# A nanobody against a DUF397 domain-containing protein

A glutamate projects from a helix in the middle of this site, flanked by small residues, with arginines and a hydrophobic strand surface nearby. The target is a DUF397 domain-containing protein from Micromonosporaceae. All structures and binding outcomes here were computed rather than measured.

Target: MAPTPQDWQRSRRCDSGSCLEVAYTNGEVWVRNSNQPDGPRLAFSRAEWEAFLGGVADGQFRILNDTEIS

Starting nanobody: QVQLVESGGGLVQAGGSLRLSCAVSGRSFSDYPMGWFRQAPGKEREFVAGISPELGLTYVADSAKGRFTISRDNAKNSVYLQMDSLKPEDTALYYCAAINPLFFPGSTDPEDVDYWGQGTQVTVSS

Folding the sequences together gives this model.
């Protein structure tokens, strides 16, 4: 079952504008761009979401300053 | 609604051990990452340990690593904190927490906790 508008949450570190938003409903985690609330959404299992957040907590998924992609 | 009741606190000498328990009422226990936070007088509430519901990932604050172990028992709707090698600095009110499933283990901020227990006092004498 797809998330309702009230299900979506964003990080407190996102103070305005564009945010990554997540929703938990019916055992799944959904991800969207706040600028496109009716746009594409991806659904993940709880286990996949836990693994992702675990990687974040362990210091994975760092965005490098990539001045060499030109 | 979710209610959390802690037990197992008390007075213990430095180097000793305590086991805290948290009984969770409600069938939603299996949805929540569970954690322990603590608050010493005059300080802010801080994360101690947490365990995720699906994969059982455990995270322990640096101050407690190697000394504290968190576990959960889904059949008993309970979460436990085994505290070994206790130090006077561990003296605090210890709170059981049901953490928002979207944020743990990525966040250990108290503001991301959905439900709190009433706390159980741990006092470690030197």

Numbering is sequential along each chain, without an antibody scheme. At the start, the binder's CDR2 surrounded that glutamate, Glu50, CDR1 met target Arg46, and CDR3 reached target Tyr24 and Arg12. Each design was made from the running best, with all substitutions in the binder.

## Design 1

Ser52→Gly, Gly56→Asn and Phe104→Tyr came together. Ser52 had hydrogen-bonded to target Glu50, Gly56 had grazed it, and Phe104 had brushed target Leu53. This binder was predicted to stick better than the starting nanobody and became the running best.

Asn56 and binder Leu57 gained backbone hydrogen bonds with Glu50, Tyr104 settled against target Ala57, and binder Asp31 engaged target Tyr24. These gains may have outweighed the lost Ser52 bond and binder Tyr59 contacts, though no substitution was isolated.

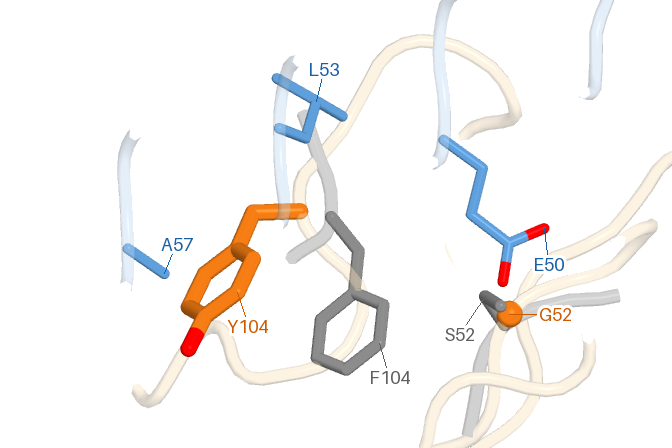
Phe104→Tyr and Ser52→Gly, with old side chains gray, new ones orange, and target Glu50, Leu53 and Ala57 blue. The close-ups each come from a single predicted structure, whose polar contacts are dashed; the text counts only contacts that most of the models share.

## Design 2

Gly52→Glu altered a residue lying just within reach of target Glu50. Think of it as a large predicted downgrade. No reliable pose emerged, plausibly because a long, negative side chain would crowd and repel Glu50.

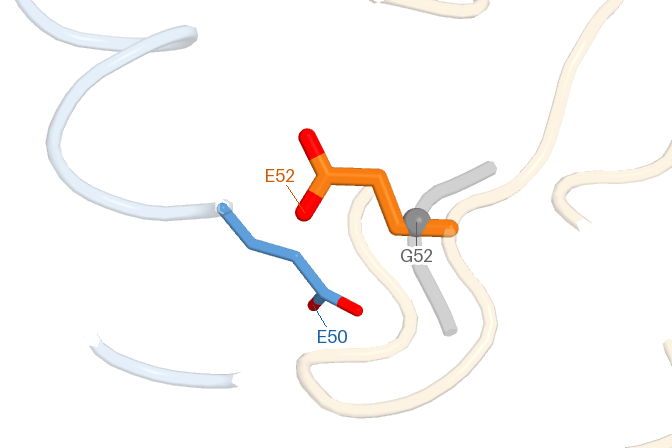
Gly52→Glu beside target Glu50.

## Design 3

Asp31→Glu, Glu54→Arg and Asp112→Trp each replaced a salt-bridging acid: Asp31 and Glu54 had paired with target Arg46, and Asp112 with target Arg12. The predicted grip was far looser, and the binder could not be placed with confidence. Arginine facing Arg46 would invite repulsion, and tryptophan cannot form a salt bridge, but their effects were inseparable.

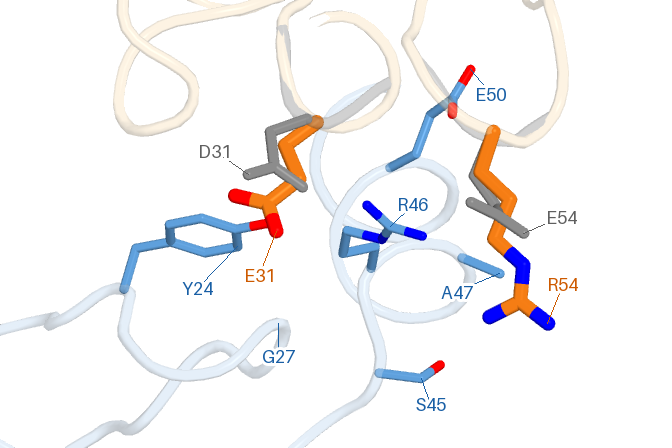
Glu54→Arg and Asp31→Glu laid onto the earlier pose, near target Tyr24, Arg46 and Glu50.

## Design 4

Ser30→Asp changed a residue on the fringe of target Arg46. Predicted binding held about level, so the running best stayed. The aspartate also only skimmed Arg46, apparently too peripheral to pair with it.

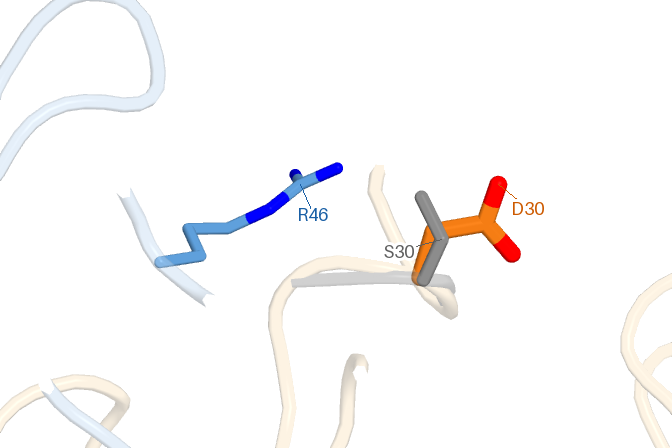
Ser30→Asp near target Arg46.

## Design 5

Glu54→Ile, Leu55→Val and Phe103→Thr followed. Besides Glu54's bridge to target Arg46, Leu55 had covered target Ala47, Glu50 and Ala51, while Phe103 had made only glancing contacts. This binder was predicted to stick far worse and had no dependable pose. Losing a charge while shrinking hydrophobic side chains may have removed too much support.

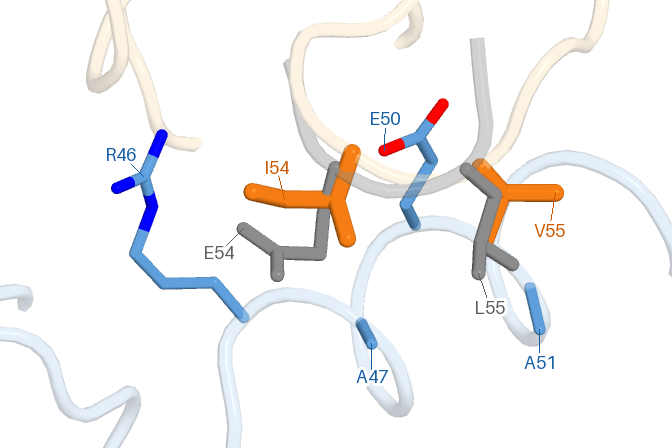
Glu54→Ile and Leu55→Val near target Arg46, Ala47, Glu50 and Ala51.

## Design 6

Glu54→Ile and Leu55→Phe revisited that helix-facing pair, alongside Asp109→Glu, where the aspartate had bridged to target Arg12. The set amounted to a predicted downgrade.

Ile54 still lay against target Arg46 without a salt bridge, Glu109 scarcely reached Arg12, and Phe55 missed target Ala51. Binder Asn56 and Leu57 also lost their backbone bonds to target Glu50, suggesting that CDR2 sat less snugly.

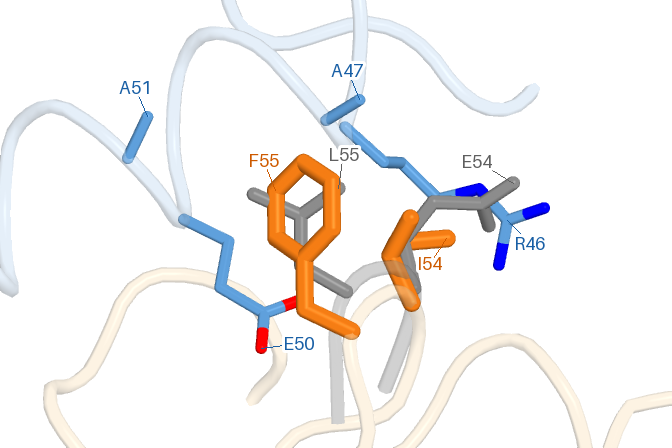
Glu54→Ile and Leu55→Phe against target Arg46, Ala47, Glu50 and Ala51.

## Design 7

Pro53→Glu replaced a proline in light contact with target Glu50. The modelled grip was much looser, with no convincing pose. Charge repulsion was one possible cause, and loss of the proline's backbone restraint another.

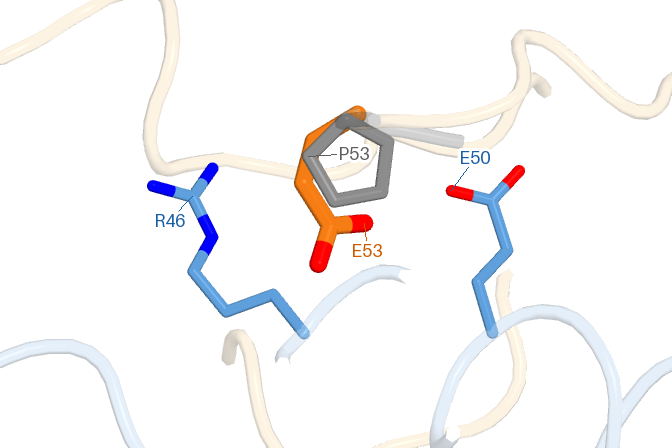
Pro53→Glu near target Arg46 and Glu50.

## Design 8

Pro53→Lys put the opposite charge at the same spot beside target Glu50. Predicted binding worsened sharply, and the pose was again uncertain. Since both charges fared badly, the proline probably mattered for its compactness or for shaping CDR2.

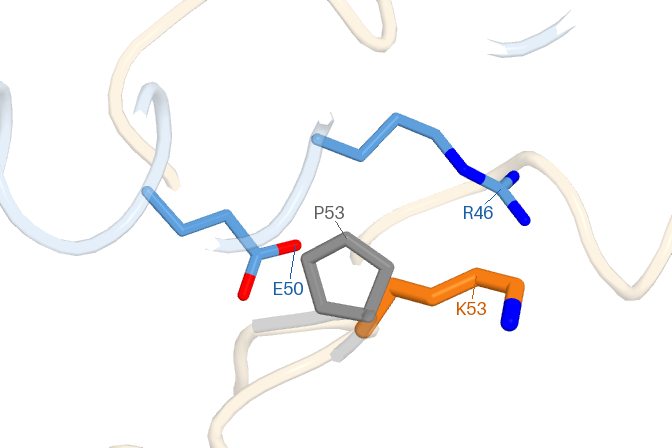
Pro53→Lys near target Arg46 and Glu50.

## Design 9

Ser30→Asp returned with Thr108→Lys and Asp109→Tyr. Ser30 had brushed target Arg46, Thr108 had no lasting contact, and Asp109 had paired with target Arg12. This binder was predicted to stick better, and all three substitutions were carried forward.

Asp30 stayed peripheral, Lys108 found no steady partner, and Tyr109 only grazed Arg12, so the contacts did not explain the gain. Ser30→Asp alone had been neutral, which pointed tentatively to the CDR3 pair.

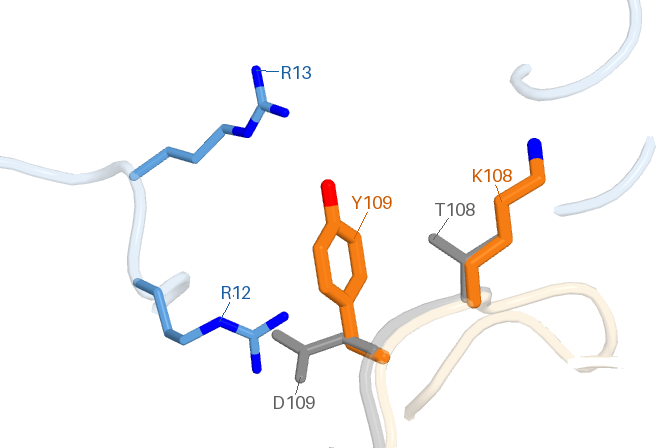
Asp109→Tyr and Thr108→Lys near target Arg12 and Arg13.

## Design 10

Pro101→Ile changed a residue resting on target Tyr24. Think of it as neutral for predicted binding; the running best kept its proline. Isoleucine met the same ring, suggesting that either nonpolar side chain would serve.

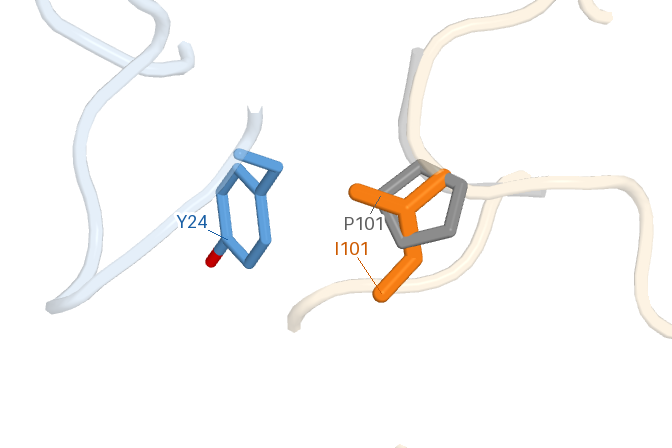
Pro101→Ile against target Tyr24.

## Design 11

Leu102→Pro altered a residue nestled among target Gln9, Val22, Ala23, Tyr24 and Val29, with a backbone hydrogen bond to target Trp49. The predicted grip was tighter, making this the running best.

Proline gave up Gln9 and Ala23 but kept the rest, while binder Asn100 hydrogen-bonded to Gln9 and binder Phe103 leaned on it. The ring may have stiffened CDR3 in a shape that suited its neighbours.

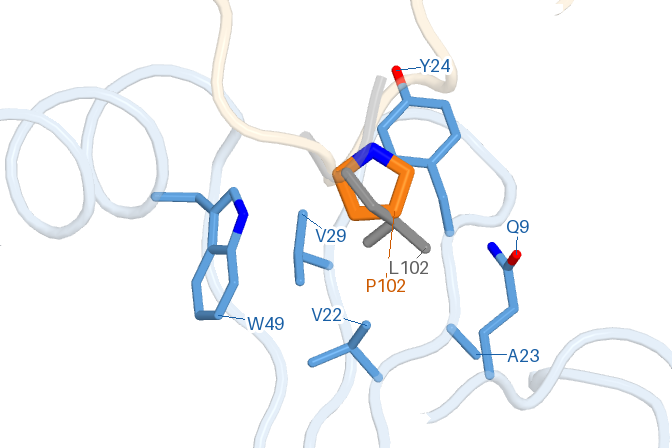
Leu102→Pro among target Gln9, Val22, Tyr24, Val29 and Trp49.

## Design 12

Asp30→Gln, Asp31→Arg and Leu55→Phe were combined. Asp30 had skirted target Arg46, Asp31 had bonded to both Arg46 and target Tyr24, and Leu55 had lain along the helix. Computed binding worsened greatly.

Gln30 lost touch, Arg31 met Tyr24 without either polar bond, and Phe55 again missed target Ala51. Reversing a charge near Arg46 was a likely contributor.

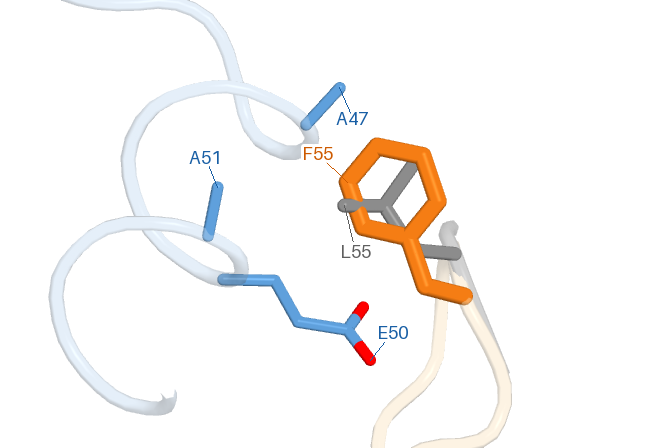
Leu55→Phe beside target Ala47, Glu50 and Ala51.

## Design 13

Asp30→Asn and Asp31→Leu changed the same acids near target Arg46, while Leu57→Asp replaced a residue that had rested against target Glu50 and bonded to it through the backbone. This binder was predicted to stick far worse.

Asn30 had no steady contact, Leu31 touched Arg46 and target Tyr24 without polar bonds, and Asp57 sat close to Glu50. The lost salt bridge and the like-charge encounter probably both hurt.

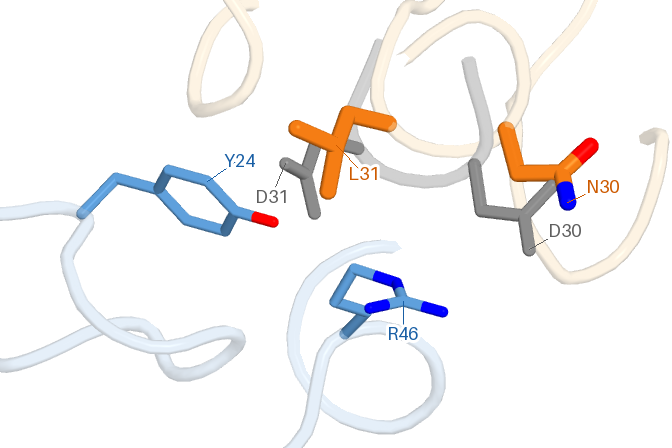
Asp31→Leu and Asp30→Asn near target Tyr24 and Arg46.

## Design 14

Leu57→Phe, Phe103→Tyr and Tyr104→Asp changed residues lying against target Glu50, Gln9 and Ala57, respectively. Together they were a large predicted downgrade.

Phe57 kept its backbone bond but shifted its packing to target Gly54, and Tyr103 added a hydrogen bond to Gln9. Asp104 left Ala57 and only brushed target Leu53. A charge may have suited this nonpolar stretch poorly, though it was never tested alone.

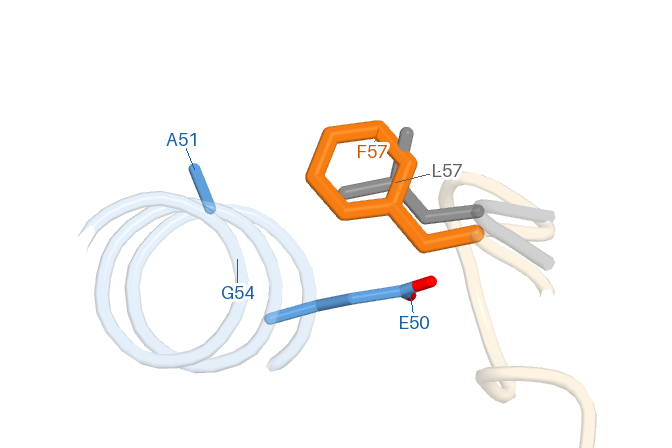
Leu57→Phe near target Glu50, Ala51 and Gly54.

## Design 15

Leu55→Phe was joined by Asn100→Lys and Tyr109→Arg. Leu55 had covered the helix, Asn100 had hydrogen-bonded to target Gln9, and Tyr109 by now lay against target Arg12. The predicted grip was far looser, with no trustworthy pose. Added positive charge near Arg12 and disruption of the Gln9 bond were plausible causes.

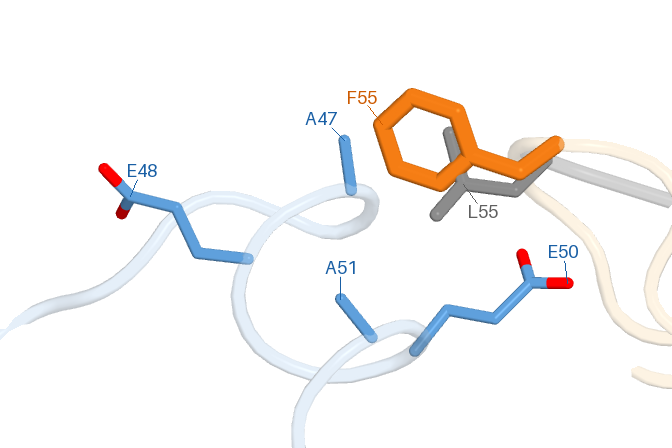
Leu55→Phe laid onto the earlier pose, near target Ala47, Glu50 and Ala51.

## Design 16

Glu54→Met, Leu55→Phe and Phe103→Ile replaced residues that had bridged to target Arg46, covered the helix and leaned on target Gln9, respectively. Predicted binding worsened.

Met54 kept the packing and backbone bond but not the salt bridge, Phe55 missed target Ala51, and Ile103 hardly reached Gln9. Several modest losses seemed to add up.

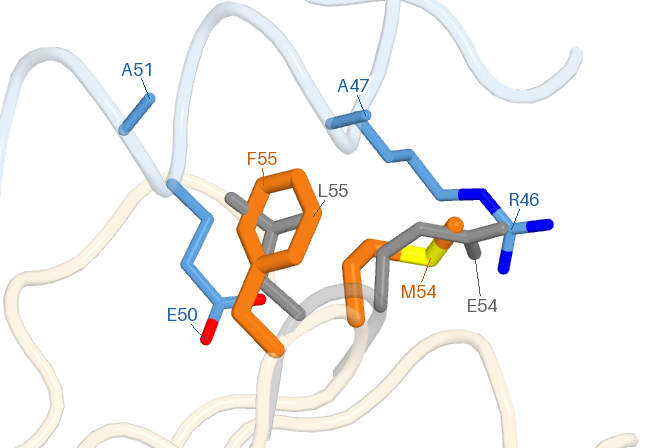
Glu54→Met and Leu55→Phe against target Arg46, Ala47, Glu50 and Ala51.

## What this target wants

Design 11 was the overall best, carrying Ser30→Asp, Ser52→Gly, Gly56→Asn, Leu102→Pro, Phe104→Tyr, Thr108→Lys and Asp109→Tyr. It was predicted to bind far better than the start, with moderate confidence in its interface.

Final nanobody: QVQLVESGGGLVQAGGSLRLSCAVSGRSFDDYPMGWFRQAPGKEREFVAGIGPELNLTYVADSAKGRFTISRDNAKNSVYLQMDSLKPEDTALYYCAAINPPFYPGSKYPEDVDYWGQGTQVTVSS

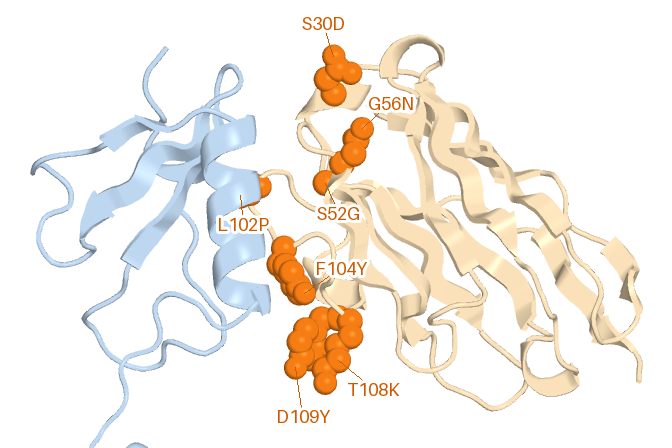
The final complex, with the target pale blue, the binder pale orange and side chains differing from the start as orange spheres.

The predictions favored a CDR2 that held target Glu50 through backbone hydrogen bonds at binder positions 54 to 57, with glycine at 52, proline at 53 and leucines at 55 and 57. They favored acids at binder positions 31 and 54 for target Arg46, and retained binder Asp112 for target Arg12, although these were only ever changed in combination.

In the binder's CDR3, they favored proline at 102 against target Val22, Tyr24 and Val29, and accepted proline or isoleucine at 101. Asn100 and Phe103 served target Gln9, Tyr104 covered target Ala57, and position 109 did not need an acid.

They argued against glutamate at binder position 52 and either charge at 53. Less conclusively, they disfavored an acid at 57 or 104, arginine facing the target's arginines, and phenylalanine at 55, which appeared only in combinations predicted to bind worse.